A cysteine flanked by acidic residues sits at the end of a helix on this target, an HTH asnC-type domain-containing protein. A 92-residue minibinder faces the site with its first two helices.

Target sequence: MDKFDWQIIQALQRNGRLTNQEIGDTIGLSASQCSRRRQVLEQKGIILGYTARILPQALGIQVMAMVHVNLSTHGAVSKQAFQDLIECEDQIQEAFSLSGDADYMLKVVAENLEQLSHFVTERLLACDFIGHIKSYIVLKNFKQTNQIMIKPKFS

Starting binder: MSEDREEALRYLERFLNRLRYLLEELERGIDDDAERYYVIRRARKYIRVLSRILRRMEEKAGDNPEFRRLVAEYRAISSAAKKAIERFEASQ

A model of the two together, with the target as the first chain:
Amino acid sequence: MDKFDWQIIQALQRNGRLTNQEIGDTIGLSASQCSRRRQVLEQKGIILGYTARILPQALGIQVMAMVHVNLSTHGAVSKQAFQDLIECEDQIQEAFSLSGDADYMLKVVAENLEQLSHFVTERLLACDFIGHIKSYIVLKNFKQTNQIMIKPKFS
Amino acid sequence: MSEDREEALRYLERFLNRLRYLLEELERGIDDDAERYYVIRRARKYIRVLSRILRRMEEKAGDNPEFRRLVAEYRAISSAAKKAIERFEASQ
Repeated sequence: MDKFDWQIIQALQRNGRLTNQEIGDTIGLSASQCSRRRQVLEQKGIILGYTARILPQALGIQVMAMVHVNLSTHGAVSKQAFQDLIECEDQIQEAFSLSGDADYMLKVVAENLEQLSHFVTERLLACDFIGHIKSYIVLKNFKQTNQIMIKPKFS
Repeated sequence: MSEDREEALRYLERFLNRLRYLLEELERGIDDDAERYYVIRRARKYIRVLSRILRRMEEKAGDNPEFRRLVAEYRAISSAAKKAIERFEASQ
């Protein structure tokens, strides 16, 4: 990955709707050069995809929670069952394995507190492989970004 | 060994029950386009995940009578769900 590839990535991180012409005008490449480089970045899996950012409230999502999970057992079957659960549940926006006291952290969205409570009790705690859950209701979102601003070094 | 197998069968049955619930929704019919799309998307996820669970368990428990029963149920439910989904999408 060279300087131009990095500049294409920077531009797309700010605005994924930029055309190849718009990127090229900014960084000094032709539209076709940008298109070719962009395709290579996608094929290599450096650019994972493109999505729109949507205001959750516009879709009726009023609640977000950070949910810490401890499994009841730590065998391979329980871990796999939890991973399968994560894949199936759309209300889980993000899921992480942690190095601390909790085994996992989930970012969960819901229409309201009743729906969140139902999700935790009926979709999570009803599973016998889940032992303990601690939910933290997000009161306010101060910052959310997917941009990665670490500049790689070039010779 | 029998604890791992029993645990795996329990969660397989739990996931299968969730797919059965989604099939019931599809069969009742869903008037709202957005709700229908959501149910279809969830059903496809459960079909895919259940297929993977069954494949993993085949190596350990393929001759287990309870496992074979669950495989038969999955085949019936997933086939019915796929047909219901196809009917909705064909009408688009």

Every structure and outcome here is predicted by computation, and none has been checked in the laboratory. Each mutant carries substitutions in the binder and is compared with the incumbent, the best design so far, which is replaced only when a mutant improves on it.

## Y11F and Y46I

Q: What happens when two tyrosines change together, Y11F in helix 1 and Y46I in helix 2?

A: The predicted effect is strongly negative. Binder Tyr11 rests against target Val77 and Ala81 and hydrogen-bonds to Asp84, while binder Tyr46 touches target Cys88 and hydrogen-bonds to Glu89. The mutant cannot be placed reliably. Losing the hydroxyls may matter, but neither substitution can be singled out.

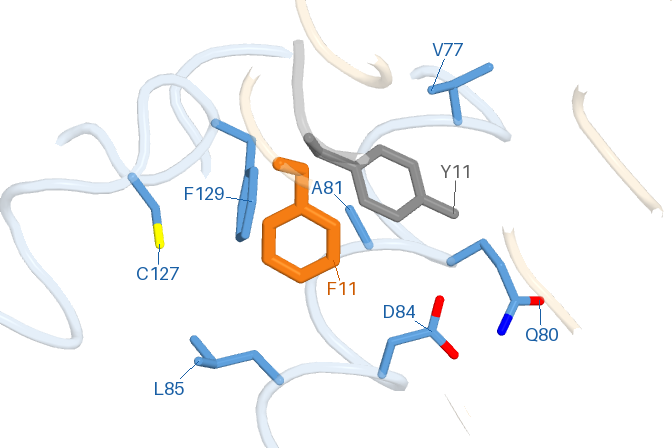
Y11F, old side chain gray and new orange, with target residues including Val77, Ala81 and Asp84 in blue. Dashes in these pictures mark polar contacts in a single prediction; the text counts only contacts that most of the models share.

## R56H

Q: How does R56H, in helix 2, fare?

A: It is expected to reduce affinity sharply. Binder Arg56 lies along target Gln80 and forms a salt bridge with Asp84. Histidine, shorter and mostly neutral, keeps no lasting contact. Binder Phe15 also loses target Cys88, and binder Ile53 loses target Asp84, suggesting that the arginine steadies the surrounding interface.

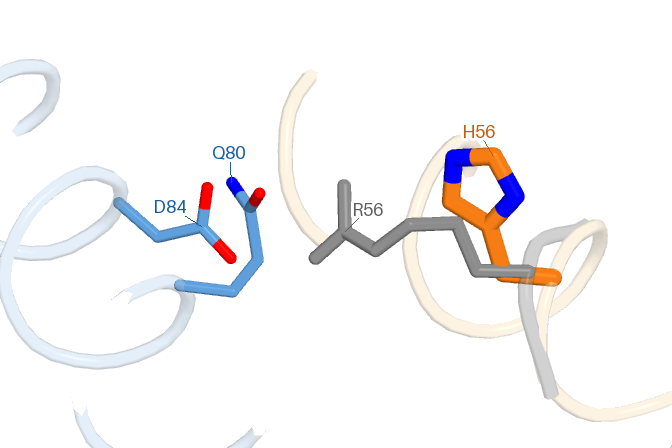
R56H with target Gln80 and Asp84.

## Y46T

Q: What does Y46T do on its own?

A: It is predicted to be very harmful, leaving no dependable bound arrangement. Threonine retains a hydroxyl, but probably lacks the reach to cover target Cys88 and bond to Glu89 as tyrosine does.

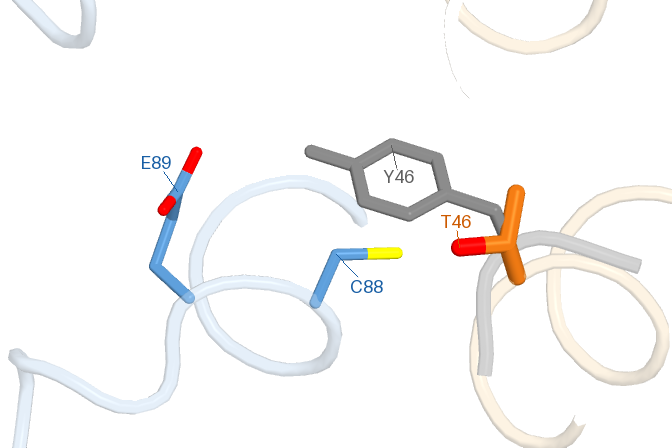
Y46T with target Cys88 and Glu89.

## F15L

Q: What follows from F15L, in helix 1?

A: A large reduction in affinity is expected. Binder Phe15 nestles against target Asp84, Leu85 and Cys88, whereas the mutant's placement is uncertain. Leucine is also hydrophobic, so the ring's size or flat shape seems important.

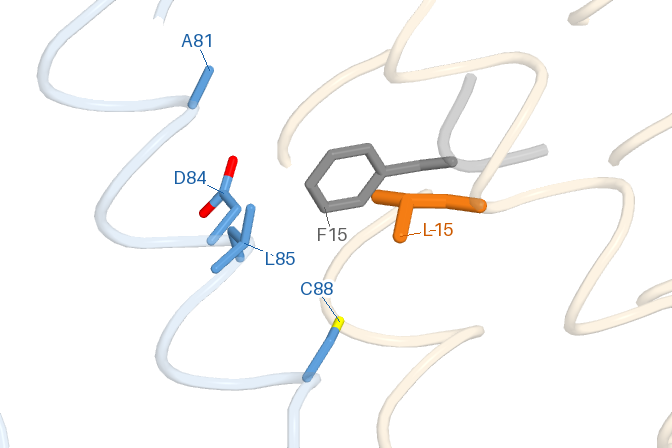
F15L with target Ala81, Asp84, Leu85 and Cys88.

## V49K

Q: V49K adds a positive charge to helix 2. What is the result?

A: The predicted effect is heavily negative. Binder Val49 fits among target Asp84, Glu87 and Cys88, and with lysine no convincing complex emerges. Despite the nearby acids, this spot may have room only for a compact side chain.

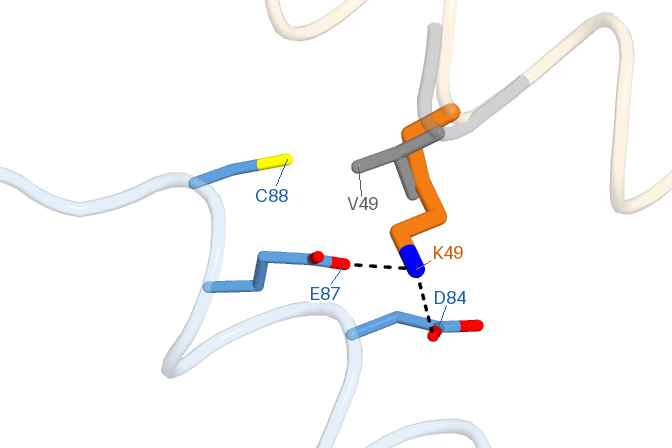
V49K with target Asp84, Glu87 and Cys88.

## K45F and V49L

Q: How do K45F and V49L, a helical turn apart, perform together?

A: They are predicted to be very harmful, and the binding geometry becomes uncertain. Phenylalanine cannot reproduce the salt bridge from binder Lys45 to target Asp90, and leucine may crowd valine's place beside target Cys88. Either could be responsible.

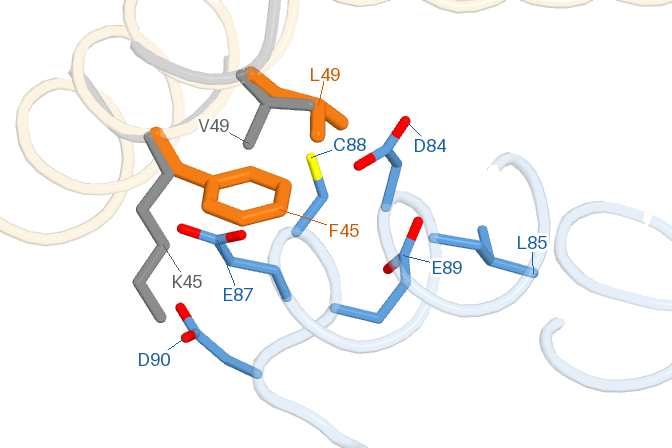
K45F and V49L, overlaid on the earlier design's pose, with target residues including Asp84, Cys88 and Asp90.

## Y11R and I53V

Q: What about Y11R combined with I53V?

A: This pair is expected to reduce affinity greatly. Arginine replaces the ring lying against target Val77 and Ala81, while valine shortens a helix 2 side chain touching target Asp84. Without a trustworthy complex or separate mutants, their contributions remain unresolved.

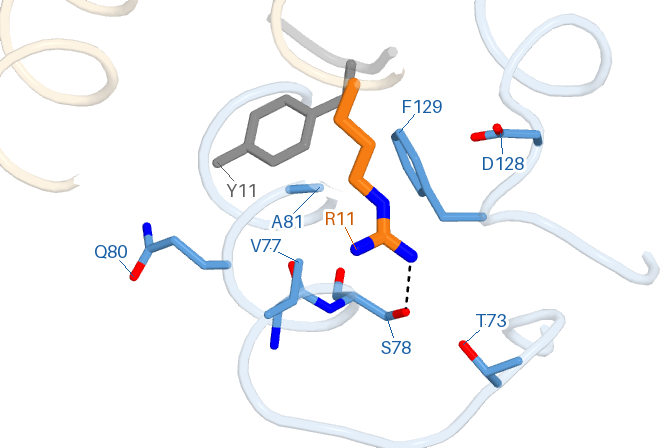
Y11R with target residues including Val77, Ala81, Asp128 and Phe129.

## F15V

Q: How does the binder respond to F15V?

A: The predicted effect is severely negative, with no reliable docking. Small, branched valine presumably cannot span the surface that phenylalanine covers across target Asp84, Leu85 and Cys88.

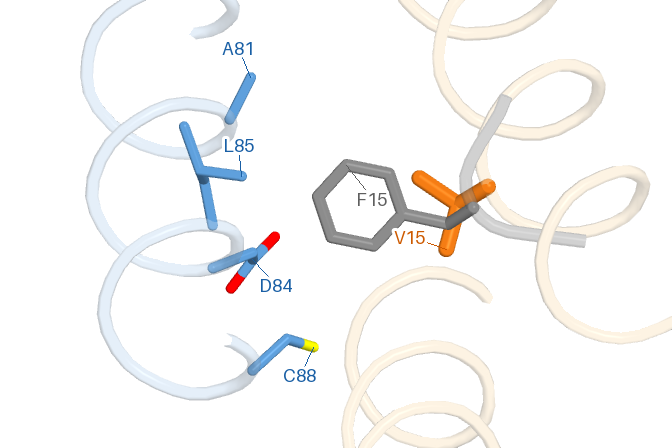
F15V with target Ala81, Asp84, Leu85 and Cys88.

## E7Y and K45Y

Q: E7Y and K45Y put a new tyrosine on each interface helix. What happens?

A: The mutant is predicted to be highly harmful to binding and has no well-defined position on the target. In the incumbent, binder Glu7 touches target Val77 and hydrogen-bonds to Ser78, and binder Lys45 pairs with target Asp90. Losing that charge pair is a plausible cause, though E7Y may contribute.

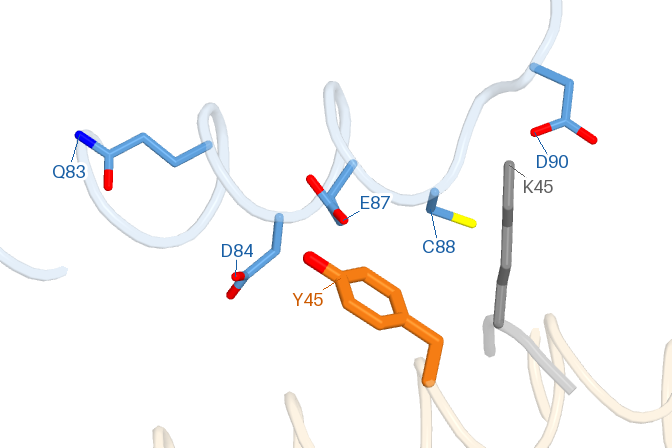
K45Y with target residues including Glu87, Cys88 and Asp90.

## F15M

Q: What does a flexible side chain do in F15M?

A: It is expected to reduce affinity substantially. Of phenylalanine's partners, methionine only grazes target Cys88. Binder Glu7 and Tyr11 lose target Val77, and Tyr11 shifts its hydrogen bond from target Asp84 to the Leu85 backbone. The ring at position 15 may therefore help seat the whole helix.

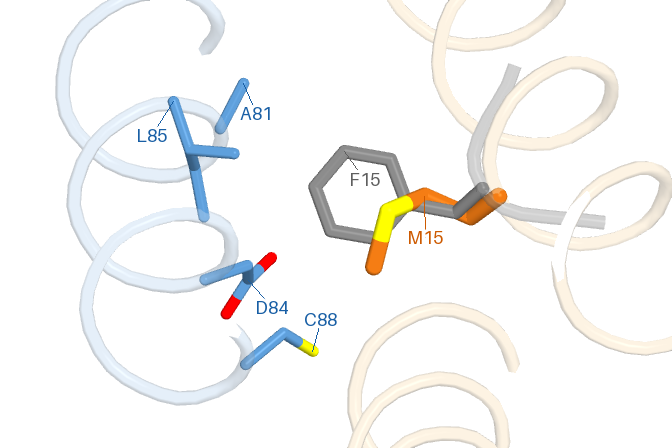
F15M with target Ala81, Asp84, Leu85 and Cys88.

## R42G

Q: R42G removes a side chain from helix 2. What is the effect?

A: It is predicted to be helpful, and this mutant replaces the starting design as the incumbent. Binder Arg42 forms a salt bridge with target Glu89 but also sits near the positive target Arg123; glycine makes no lasting contact. Relief of repulsion may explain the gain, though incompletely: binder Arg18 now loses its own bridge to Glu89 and settles against Arg123.

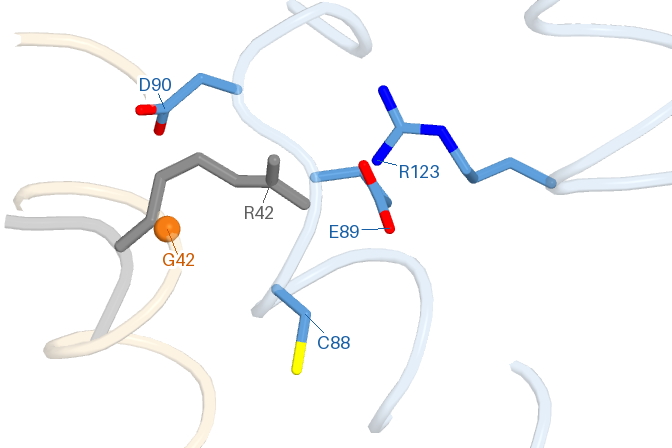
R42G with target Cys88, Glu89, Asp90 and Arg123.

## Y11V and R18W

Q: What comes of Y11V with R18W, both in helix 1?

A: The pair is predicted to be harmless but brings no gain, so it is not kept. Binder Tyr11 now touches target Val77, Ser78, Ala81 and Phe129, of which valine retains Ala81 and Phe129. Tryptophan lies against target Arg123 without arginine's like charge. Binder Phe15 gains target Phe129, while binder Arg10 loses its bridge to target Asp128. Gains and losses may cancel.

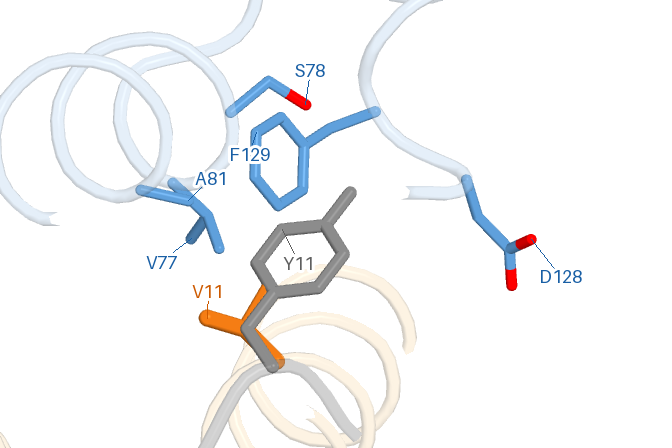
Y11V with target Val77, Ser78, Ala81, Asp128 and Phe129.

## V49I

Q: What does one extra carbon do in V49I?

A: The predicted effect is negative. Isoleucine meets target Asp84, Glu87 and Cys88 just as valine does, so the contacts alone offer no explanation. A tight space would fit this result and the larger losses in the mutants carrying lysine or leucine here.

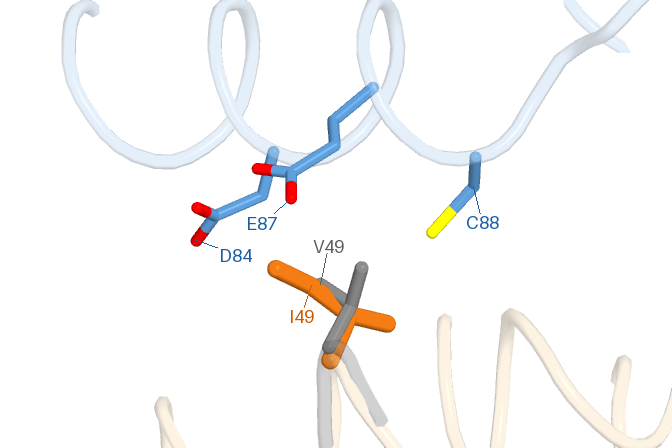
V49I with target Asp84, Glu87 and Cys88.

## D4E and R41H

Q: How does D4E with R41H compare with the incumbent?

A: It is expected to reduce affinity. Binder position 4 still touches target Val77, but position 41 trades packing and a salt bridge with target Asp90 for a hydrogen bond. The lost charge pairing seems the likelier cause, although it is not tested alone.

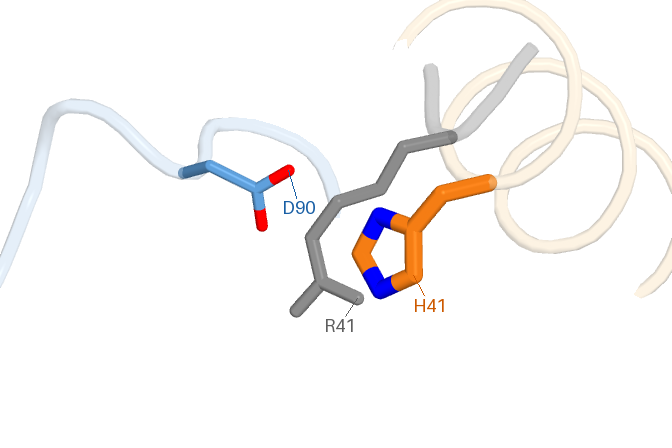
R41H with target Asp90.

## E7K and A34R

Q: E7K and A34R make both interface helices more positive. What follows?

A: Together they are expected to enhance affinity, and both join R42G in the incumbent. Binder Ala34 has no stable partner, whereas Arg34 forms a salt bridge with target Glu111. Binder Glu7 rests on target Val77, while Lys7 only brushes it and target Thr73. Binder Tyr11 also gains a hydrogen bond to target Ser78, and binder Phe15 reaches target Phe129. Positive charge plausibly suits this acidic site, but the credit belongs to the pair.

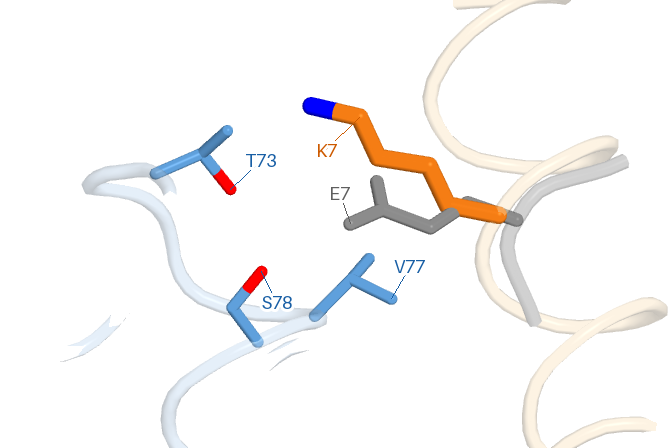
E7K with target Thr73, Val77 and Ser78.

## L50T

Q: What happens with the more polar L50T, in helix 2?

A: The predicted effect is neutral, and the incumbent stays. Neither leucine nor threonine holds a contact with the target. Binder Phe15 loses target Phe129, apparently at little cost.

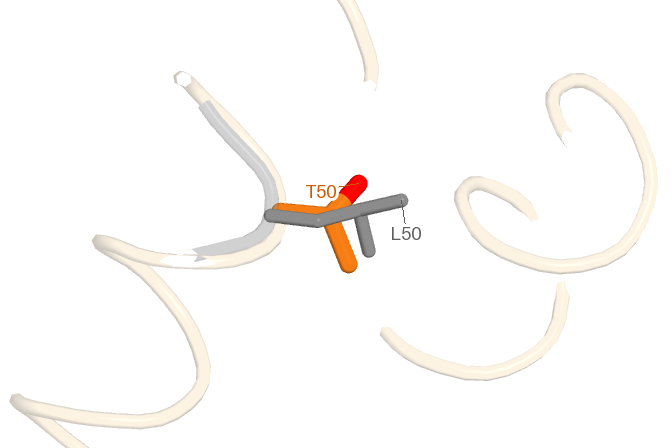
L50T, with no target residue near enough to draw.

## K45E

Q: What does reversing a charge with K45E do?

A: It is predicted to be very harmful. Binder Lys45 lies against target Cys88 and Asp90, forming a salt bridge with the latter, and the mutant yields no credible bound arrangement. Glutamate is probably repelled by the aspartate. A need for positive charge would also fit both earlier mutants with aromatic residues here.

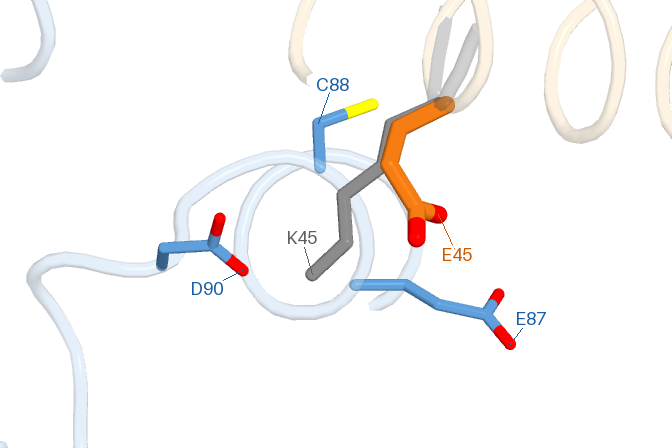
K45E, overlaid on the earlier design's pose, with target Glu87, Cys88 and Asp90.

## L50I

Q: How does L50I, which moves a side-chain branch, fare?

A: It is predicted to be harmless, with no advantage, and is not kept. Like leucine, isoleucine makes no persistent target contact, and binder Phe15 again loses target Phe129 without evident penalty.

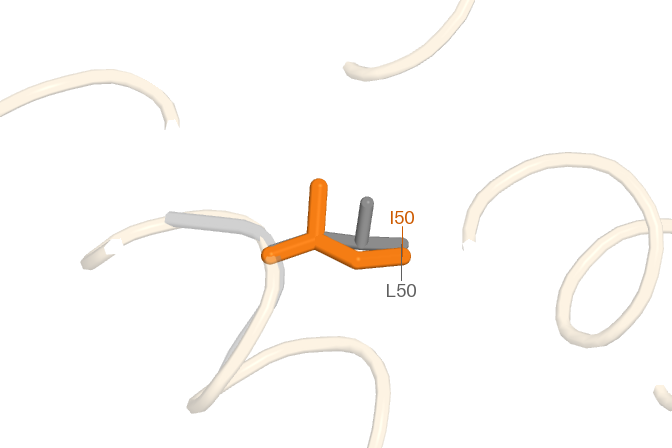
L50I, with no target residue near enough to draw.

## The resulting design

The best design carries E7K, A34R and R42G. Its modelled interface is well defined, and the predicted effect relative to the start is strongly positive.

Final binder: MSEDREKALRYLERFLNRLRYLLEELERGIDDDRERYYVIRGARKYIRVLSRILRRMEEKAGDNPEFRRLVAEYRAISSAAKKAIERFEASQ

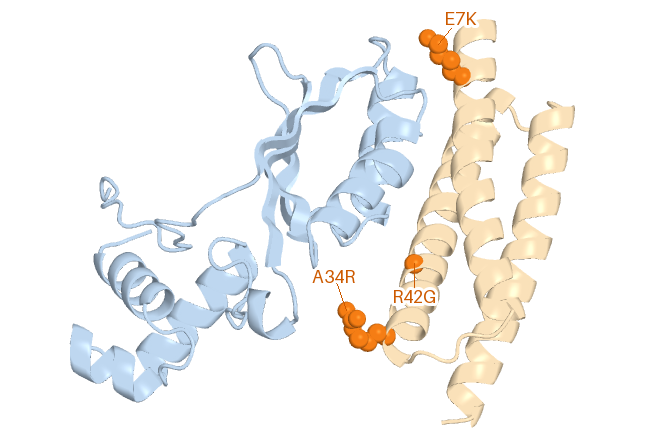
The final complex, target pale blue and binder pale orange, with side chains that differ from the start as orange spheres.

## What the target wants

At the centre, the predictions favor aromatic binder residues Phe15 and Tyr46 and a compact Val49, all gathered around target Cys88. Binder Tyr11 extends this patch toward target Ala81 and Phe129, although valine is tolerated there alongside R18W.

Around that centre, they favor long, positive binder side chains facing target acids. The evidence is most direct for Lys45 with Asp90 and Arg56 with Asp84. Support for Arg41 with Asp90 and Arg34 with Glu111 comes from paired substitutions. Binder position 50 tolerates both threonine and isoleucine.

The predictions argue against giving up the rings at binder positions 15 and 46, enlarging position 49, or removing the positive charge at 45 or 56. Positive charge also needs the right neighbours: at binder position 42, close to target Arg123, they favor glycine over arginine.